# Shaping a minibinder for an Idiomarinaceae DUF4426 protein

Let's begin with a phenylalanine. It sat in a loop of our target, a DUF4426 domain-containing protein from Idiomarinaceae, as an aromatic ring at the end of a run of polar residues. Nearby, a target helix offered a mixture of aliphatic, polar and acidic side chains.

The target sequence: MKYLPFILVLFLSACQSTPAQQTSSETEPTSQTFAEYIRDSKPPAGPRHIVNEGVIDPIEAVVTAAQSAPNSFVGTFGMEVRNTGQLPGILFLNSELNYREQFNLTVAMDESVARYLTRTYGRNWFNDVIGKQIEVRGEAERVVIWFNCDGQRTSSYYYQTQIRVTHPDQFKIVPSNAP

The starting design, a helical minibinder of 76 residues: DPEEELIQLFLSMVAQIKDNKEKMKKLYELLFKRNKEFRRALKRHLSREEIEELKRLFESFDFGGGDDFDFDFDDD

The two are predicted to dock like this:
């Protein structure tokens, strides 16, 4: 179960060094879908409050995660959401239009959390979040994304930095027009 | 080699953000906080020519401390 499909892998049989898309092709539930794996993971029971001490921007998050790899590091992260994506069971918020850029930070949010957040931010919040500032408390992790060829992992890969959101208390849209 | 991977990340970020002064300043300041350890790593992995290219790039932005990157890379 080390092959987490968080946000990244659209399996293409082309055996390319770069995946064509960061969307999951694993709608197949037979071998424990990646969405089921993510959903079964128990989130940490730690504090749910957003800590305002030192908000980490995407570049610092990427560098610090690389220095901490293979371990994650805990912090409060701030970014403008410039793009979004989704896979079955998980939604993504990206700090860059092109999520393959080295300085992109990705928030990977459980779909159940995103659904809960409609109570706070409205039913269209996920579409409306582009251009807004968010803060996320959690663990940033450098993820090695292997390219698969016909279900077999290759030696080709690239890095992405992700923060997993499994509780609504981890996530906040910063009011932009608060007087 | 974890050190080489960090150097490759840094170079890749520089190449992607070289036209963005604010991001370049942020990256420069991050490395300055860890400059003794990271500067030594850069010297181990980059040629003299590559180090000069980085120096010229940071100087082009004139961050007020643009020559800090030119310190002796072996110093603590």
């Amino acid at each position: 179960m080390k092959y987490l499909p968080f946000i990244l892998v659209l399996f293409l049989s082309a055996c390319q060094s770069t995946p064509a898309q960061q969307t999951s092709s694993e709608t197949e539930p037979t071998s424990q879908t990646f969405a089921e794996y993510i959903r079964d993971s128990k989130p940490p029971a730690g504090p749910r409050h957003i800590v305002n001490e030192g908000v980490i921007d995407p570049i610092e998050a990427v560098v610090t995660a690389a220095q901490s790899a293979p371990n994650s590091f805990v912090g409060t992260f701030g970014m403008e959401v410039r793009n979004t994506g989704q896979l079955p069971g998980i939604l993504f918020l990206n700090s860059e239009l092109n999520y393959r850029e080295q300085f992109n930070l990705t928030v990977a949010m459980d779909e159940s959390v995103a659904r809960y957040l409609t109570r706070t931010y409205g039913r269209n919040w996920f579409n409306d979040v582009i251009g807004k500032q968010i803060e996320v408390r959690g663990e940033a992790e450098r993820v090695v994304i292997w390219f698969n060829c016909d279900g077999q992992r290759t030696s080709s890969y690239y890095y992405q930095t992700q923060i997993r959101v499994t509780h609504p208390d981890q996530f906040k849209i910063v009011p932009s027009n608060a007087p | 080699d974890p050190e080489e991977e960090l150097i490759q990340l840094f170079l890749s970020m520089v190449a992607q953000i070289k036209d963005n002064k604010e991001k370049m300043k942020k990256l420069y300041e991050l490395l300055f906080k860890r400059n003794k350890e990271f500067r030594r790593a850069l010297k181990r992995h980059l040629s003299r020519e590559e180090i000069e290219e980085l120096k010229r790039l940071f100087e082009s932005f004139d961050f007020g401390g643009g020559d800090d990157f030119d310190f002796d890379f072996d110093d603590d």

Every structure and every effect on binding here was computed, so treat each as a plausible guess rather than a measurement.

At the outset, the binder's first helix laid L6, L9, S12, M13, Q16 and I17 against the target's helix around V63 and its loop around F103, while binder E5 paired with target R142. The binder's second helix added K23, K26 and L30 around target I59. We'll compare each variant with its parent, meaning the best design up to that point.

## 1. L9N

We start in the binder's first helix with L9N, which lowered predicted affinity. The leucine had rested against target V62 and Q102. With asparagine, the binder could not be placed reliably, so there were no new contacts to inspect. Asparagine is polar and favors hydrogen-bonding partners, and a reasonable inference is that it made a poor substitute for a nonpolar side chain beside a valine. The starting design remained the parent.

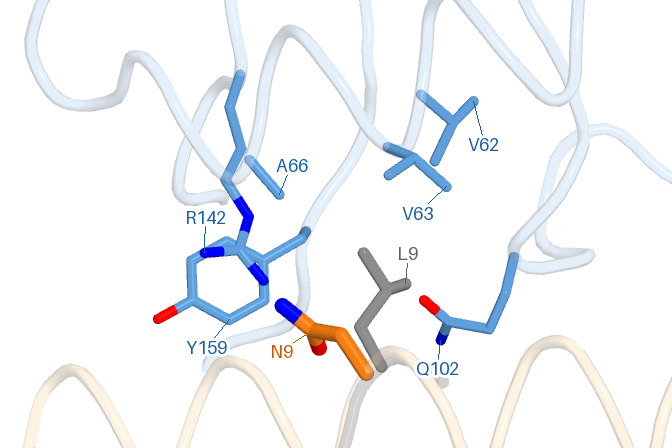
L9N laid onto the parent's pose near target V62, A66 and Q102, with the old side chain in gray, the new one in orange and target residues in blue. Dashes in these pictures mark polar contacts in a single prediction; the text goes by what most predictions agree on, which may be fewer bonds.

## 2. L6F and S12T

This variant combined L6F and S12T, both in the first helix, and its predicted affinity was higher. Binder L6 had touched target Q67, whereas the phenylalanine reached F34 and A66 as well. Threonine at binder position 12 lay against target Q102, just as serine had. Elsewhere, binder M13 lost contact with target F103.

It is tempting to credit the ring, with its broader nonpolar surface, but neither mutation was tested alone. Both were carried forward.

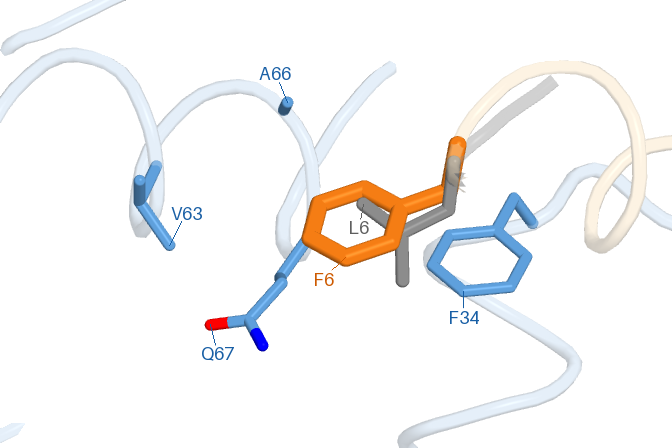
L6F, with the old binder laid onto the new pose, beside target F34, V63, A66 and Q67.

## 3. K26R

Moving to the second helix, K26R raised predicted affinity. The lysine had lain against target D57 and I59 and formed salt bridges with D57 and E60. Arginine kept exactly those partners, although the binder shifted and its M13 regained target F103.

So what differed? Arginine spreads its charge over a broad, flat group, which may have suited a pair of neighboring carboxylates better, and the shift itself may have helped. R26 became part of the parent.

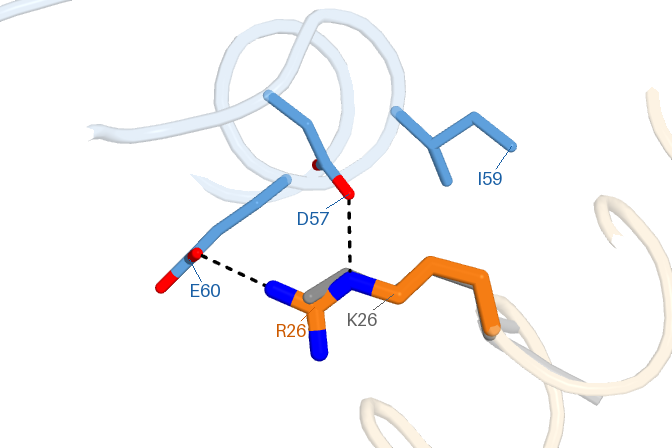
K26R beside target D57, I59 and E60.

## 4. L27W

Next door, L27W gave a much lower predicted affinity. The leucine had only grazed target I59 and V63, and the tryptophan variant yielded no trustworthy binding arrangement. Notice that light contact need not mean spare room: the bulky indole may have crowded the interface or the binder's own helices. Leucine stayed.

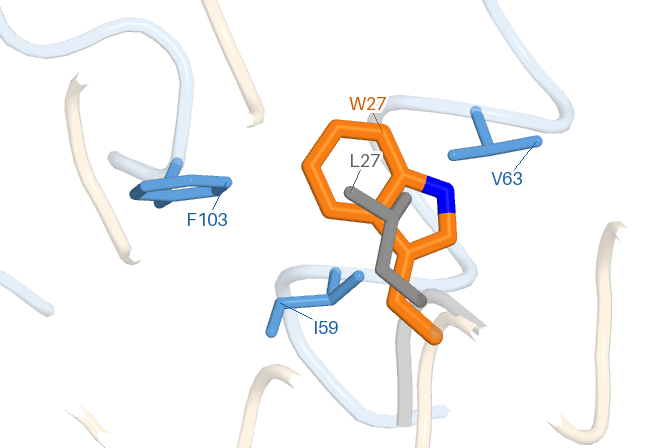
L27W laid onto the parent's pose, with target I59, V63 and F103.

## 5. M13Y

With M13Y, back in the first helix, predicted affinity fell sharply. In the parent, the methionine spanned both parts of the site, touching V63 on the target helix and Q102 and F103 on the loop. The variant's position on the target was too uncertain to interpret. Presumably a flexible, nonpolar chain fitted this junction in a way that a rigid ring with a hydroxyl could not. The mutation was dropped.

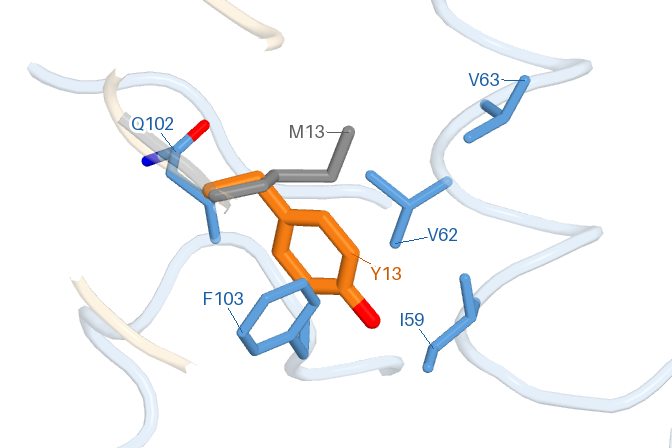
M13Y laid onto the parent's pose, among target I59, V62, V63, Q102 and F103.

## 6. L9G

L9G left predicted affinity far below the parent's. By now the binder's leucine leaned mainly on target Q102, and with glycine no dependable complex emerged. Glycine removes the side chain and also tends to destabilize helices, so either effect could have contributed. Together with L9N, this suggested a need for nonpolar bulk here, and L9 was retained.

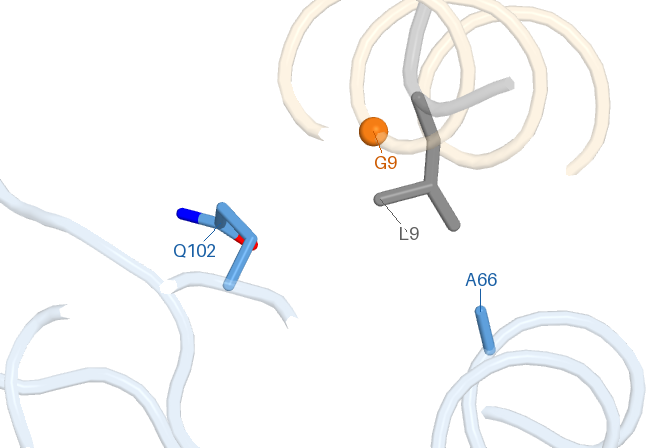
L9G beside target A66 and Q102.

## 7. I17A

Further along the first helix, I17A produced a much higher predicted affinity. Isoleucine had touched target F103, and alanine still did. But the binder settled differently: its K23 gained a salt bridge with target E101, and its L27 came to rest on F103.

The likely reading is that the branched isoleucine had held the target loop at a distance, and that a methyl group let the second helix engage it more fully. Sometimes a side chain's main effect is on what its neighbors can reach. A17 joined F6, T12 and R26 in the parent.

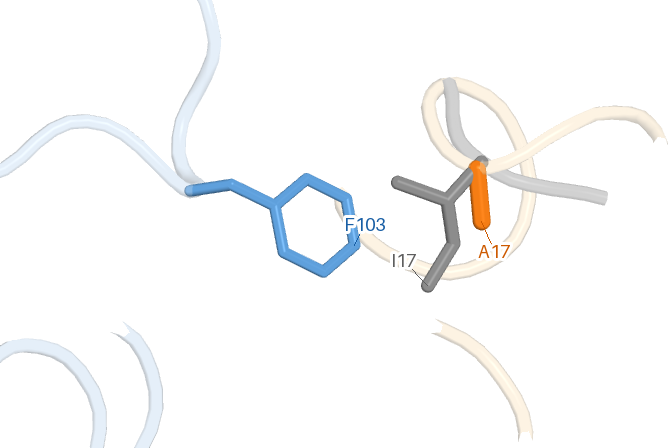
I17A, with the old binder laid onto the new pose, next to target F103.

## 8. L11I

After L11I, predicted affinity was essentially unchanged. This first-helix leucine had only brushed target Y3 and I7, and isoleucine made no consistent contact with the target. Those glancing touches apparently contributed little, and the parent kept L11.

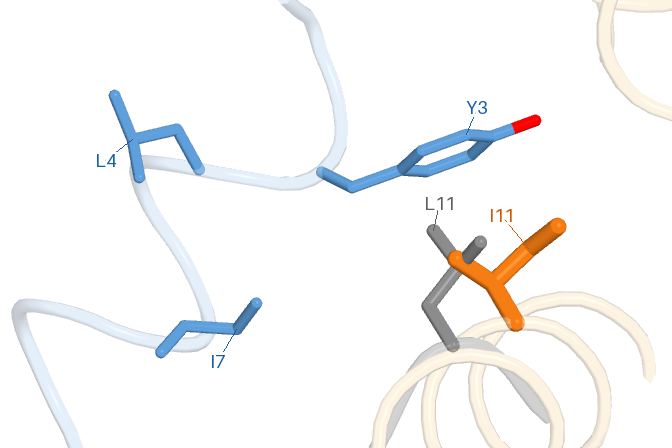
L11I near target Y3, L4 and I7.

## 9. L27G and E53F

Here L27G in the second helix came with E53F in the fourth, and predicted affinity was far lower. Glycine gave up the leucine's contact with target F103. Meanwhile, the new phenylalanine settled against target L4, which the glutamate had hardly reached, and binder L31 picked up target V63.

Those gains were evidently not enough. Losing the F103 contact while putting glycine in a helix is a plausible cause, though this pair could not tell us which mutation was responsible. Neither was kept.

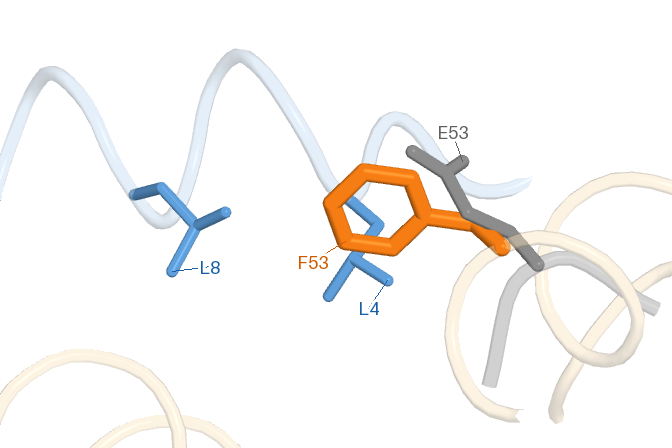
E53F beside target L4 and L8.

## 10. E50M

E50M, in the fourth helix, made no appreciable difference to predicted affinity. The glutamate had skimmed the start of the target chain, M1 through L4. Methionine found no lasting partner there, although the binder moved. A nonpolar side chain with nothing to cover would be expected to offer little, and the parent stood.

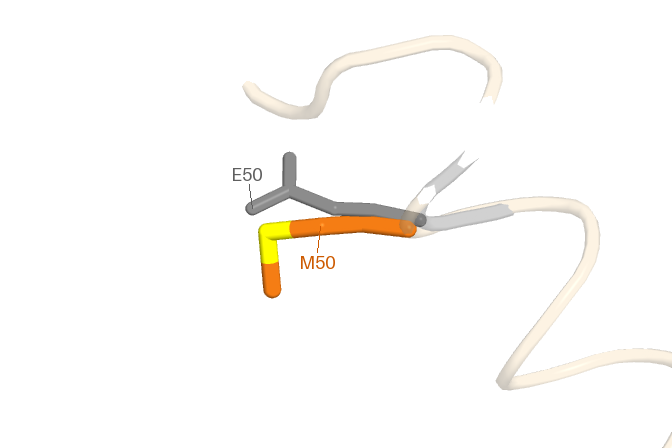
E50M, with the old binder laid onto the new pose and no target residue close enough to be drawn.

## 11. L54F

One turn along that helix, L54F brought predicted affinity down. Neither leucine nor phenylalanine held a steady contact with the target, so the interface contacts did not explain the result. The larger ring might have disturbed the binder's own packing, but that is speculation. L54 remained.

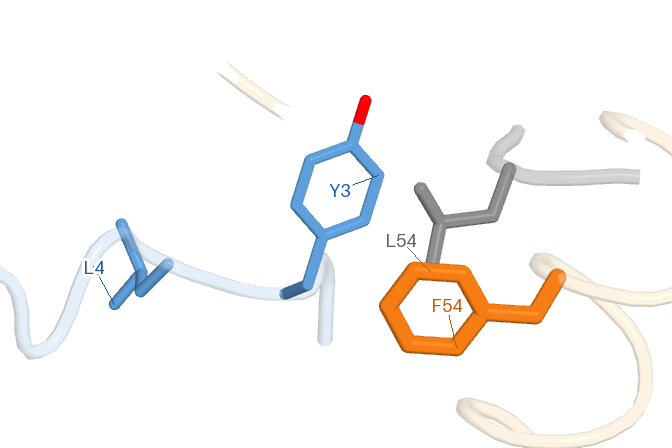
L54F shown with target Y3 and L4.

## 12. L9D

Now consider L9D, for which predicted affinity dropped steeply. Aspartate traded the leucine's contact with target Q102 for a salt bridge with target R142. In addition, binder E5 gained a hydrogen bond to target Y159, and binder L31 met target V63.

On paper that sounds attractive. However, a carboxylate is costly to pull out of water, and the new pairing probably failed to repay that cost and the loss of nonpolar packing. The leucine was left in place.

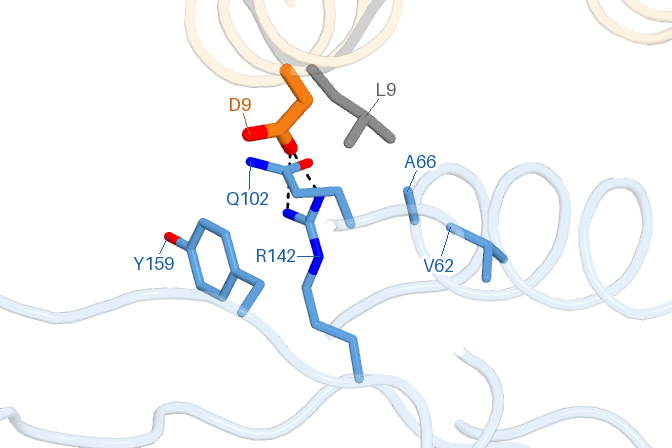
L9D among target V62, A66, Q102, R142 and Y159.

## 13. Q16N

The first-helix mutation Q16N made predicted affinity much lower. Glutamine had stretched along target E101, Q102 and F103 and formed a hydrogen bond to the backbone of Q102. Asparagine kept only the F103 contact, and a gained contact between binder M13 and target V63 did not compensate.

Both side chains end in an amide, and they differ by just one methylene. That points to reach as the likely issue, since a backbone partner has little freedom to come and meet a shorter side chain. Q16 stayed.

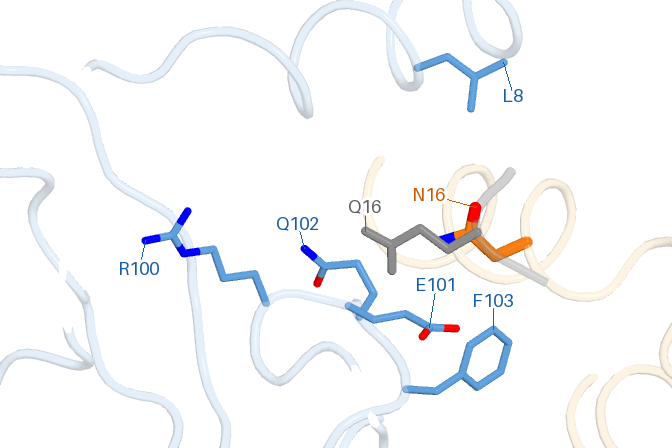
Q16N beside target R100, E101, Q102 and F103.

## 14. E5D and F6N

Together, E5D and F6N, near the start of the first helix, resulted in lower predicted affinity. Binder E5 by this stage made only marginal contact with target R142 and Y159, whereas aspartate formed a hydrogen bond to Y159. Binder F6 had covered target V63, A66 and Q67. Of these, asparagine kept only A66, while making hydrogen bonds to its backbone and to target R142. Binder L31 also reached target V63.

The added hydrogen bonds may have been worth less than the ring's broad coverage, although the two mutations' effects could not be separated. Both were discarded.

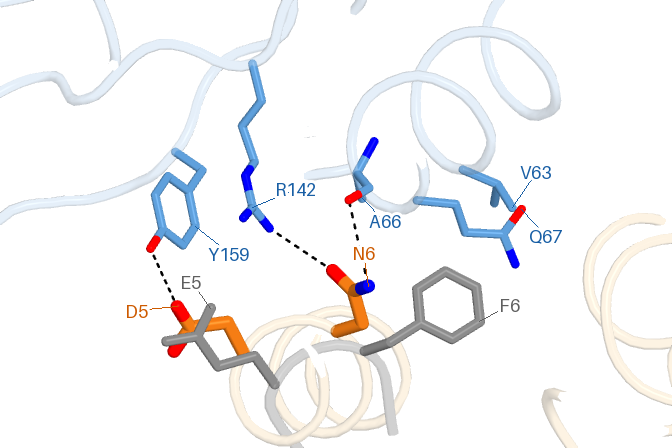
E5D and F6N with target V63, A66, Q67, R142 and Y159.

## 15. L9V

For L9V, predicted affinity came out lower than the parent's. Valine touched target A66 and Y159 in place of Q102. Binder E5 formed a salt bridge with target R142, and binder M13 gained target V63.

Valine is nonpolar, so that property alone was apparently insufficient. It is also shorter than leucine and less comfortable in a helix. Taken with asparagine, glycine and aspartate, it suggested that leucine's length, shape and hydrophobicity mattered together. The parent was unchanged.

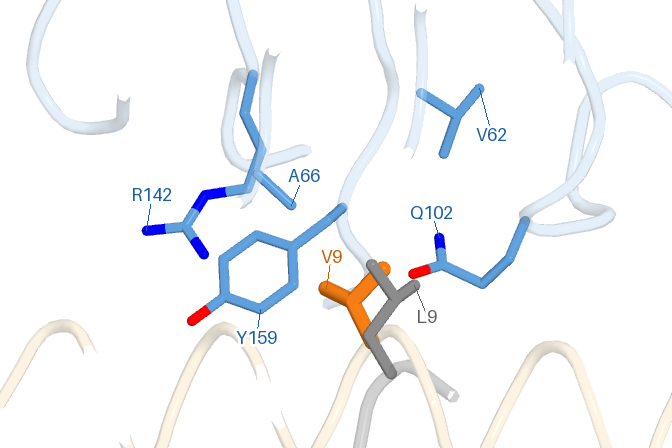
L9V among target V62, A66, Q102, R142 and Y159.

## What this target wants from a binder

The best design overall was the seventh variant, carrying L6F, S12T, I17A and K26R. Its predicted affinity was far higher than the starting design's, and its interface was modelled with confidence.

The final sequence: DPEEEFIQLFLTMVAQAKDNKEKMKRLYELLFKRNKEFRRALKRHLSREEIEELKRLFESFDFGGGDDFDFDFDDD

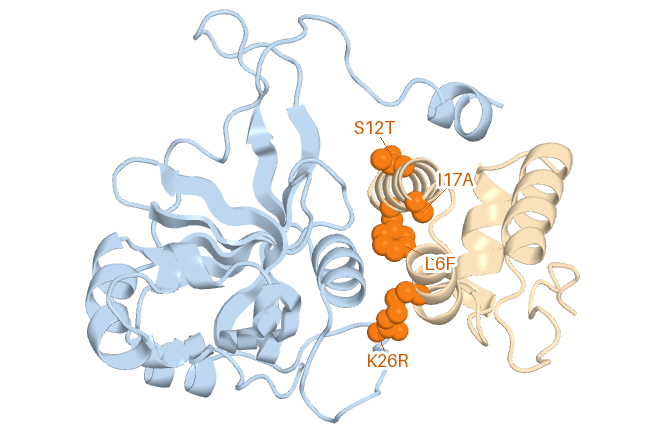
The whole final complex, with the target in pale blue, the binder in pale orange and the side chains changed by L6F, S12T, I17A and K26R as orange spheres.

So what should you take home? Around target F103, the predictions favored a close fit from the binder: flexible methionine at 13, small alanine at 17, leucine at 27, and a glutamine at 16 long enough to reach the backbone of target Q102. They also favored leucine at 9, against Q102. Phenylalanine at 6, over target V63, A66 and Q67, and threonine at 12, beside Q102, were favored as a pair.

Along the second helix, the favored design met target acids with positive charge. Binder R26 paired with D57 and E60, and binder K23 with E96 and E101. Both joined binder L30 around target I59, although K23 and L30 were never varied.

The predictions argued against large rings at binder positions 13, 27 and 54, against shortening Q16, and against small or polar replacements for L9, while the swaps at 11 and 50 offered nothing. Above all, they favored preserving well-fitted nonpolar packing, even when giving it up brought a new salt bridge or hydrogen bond.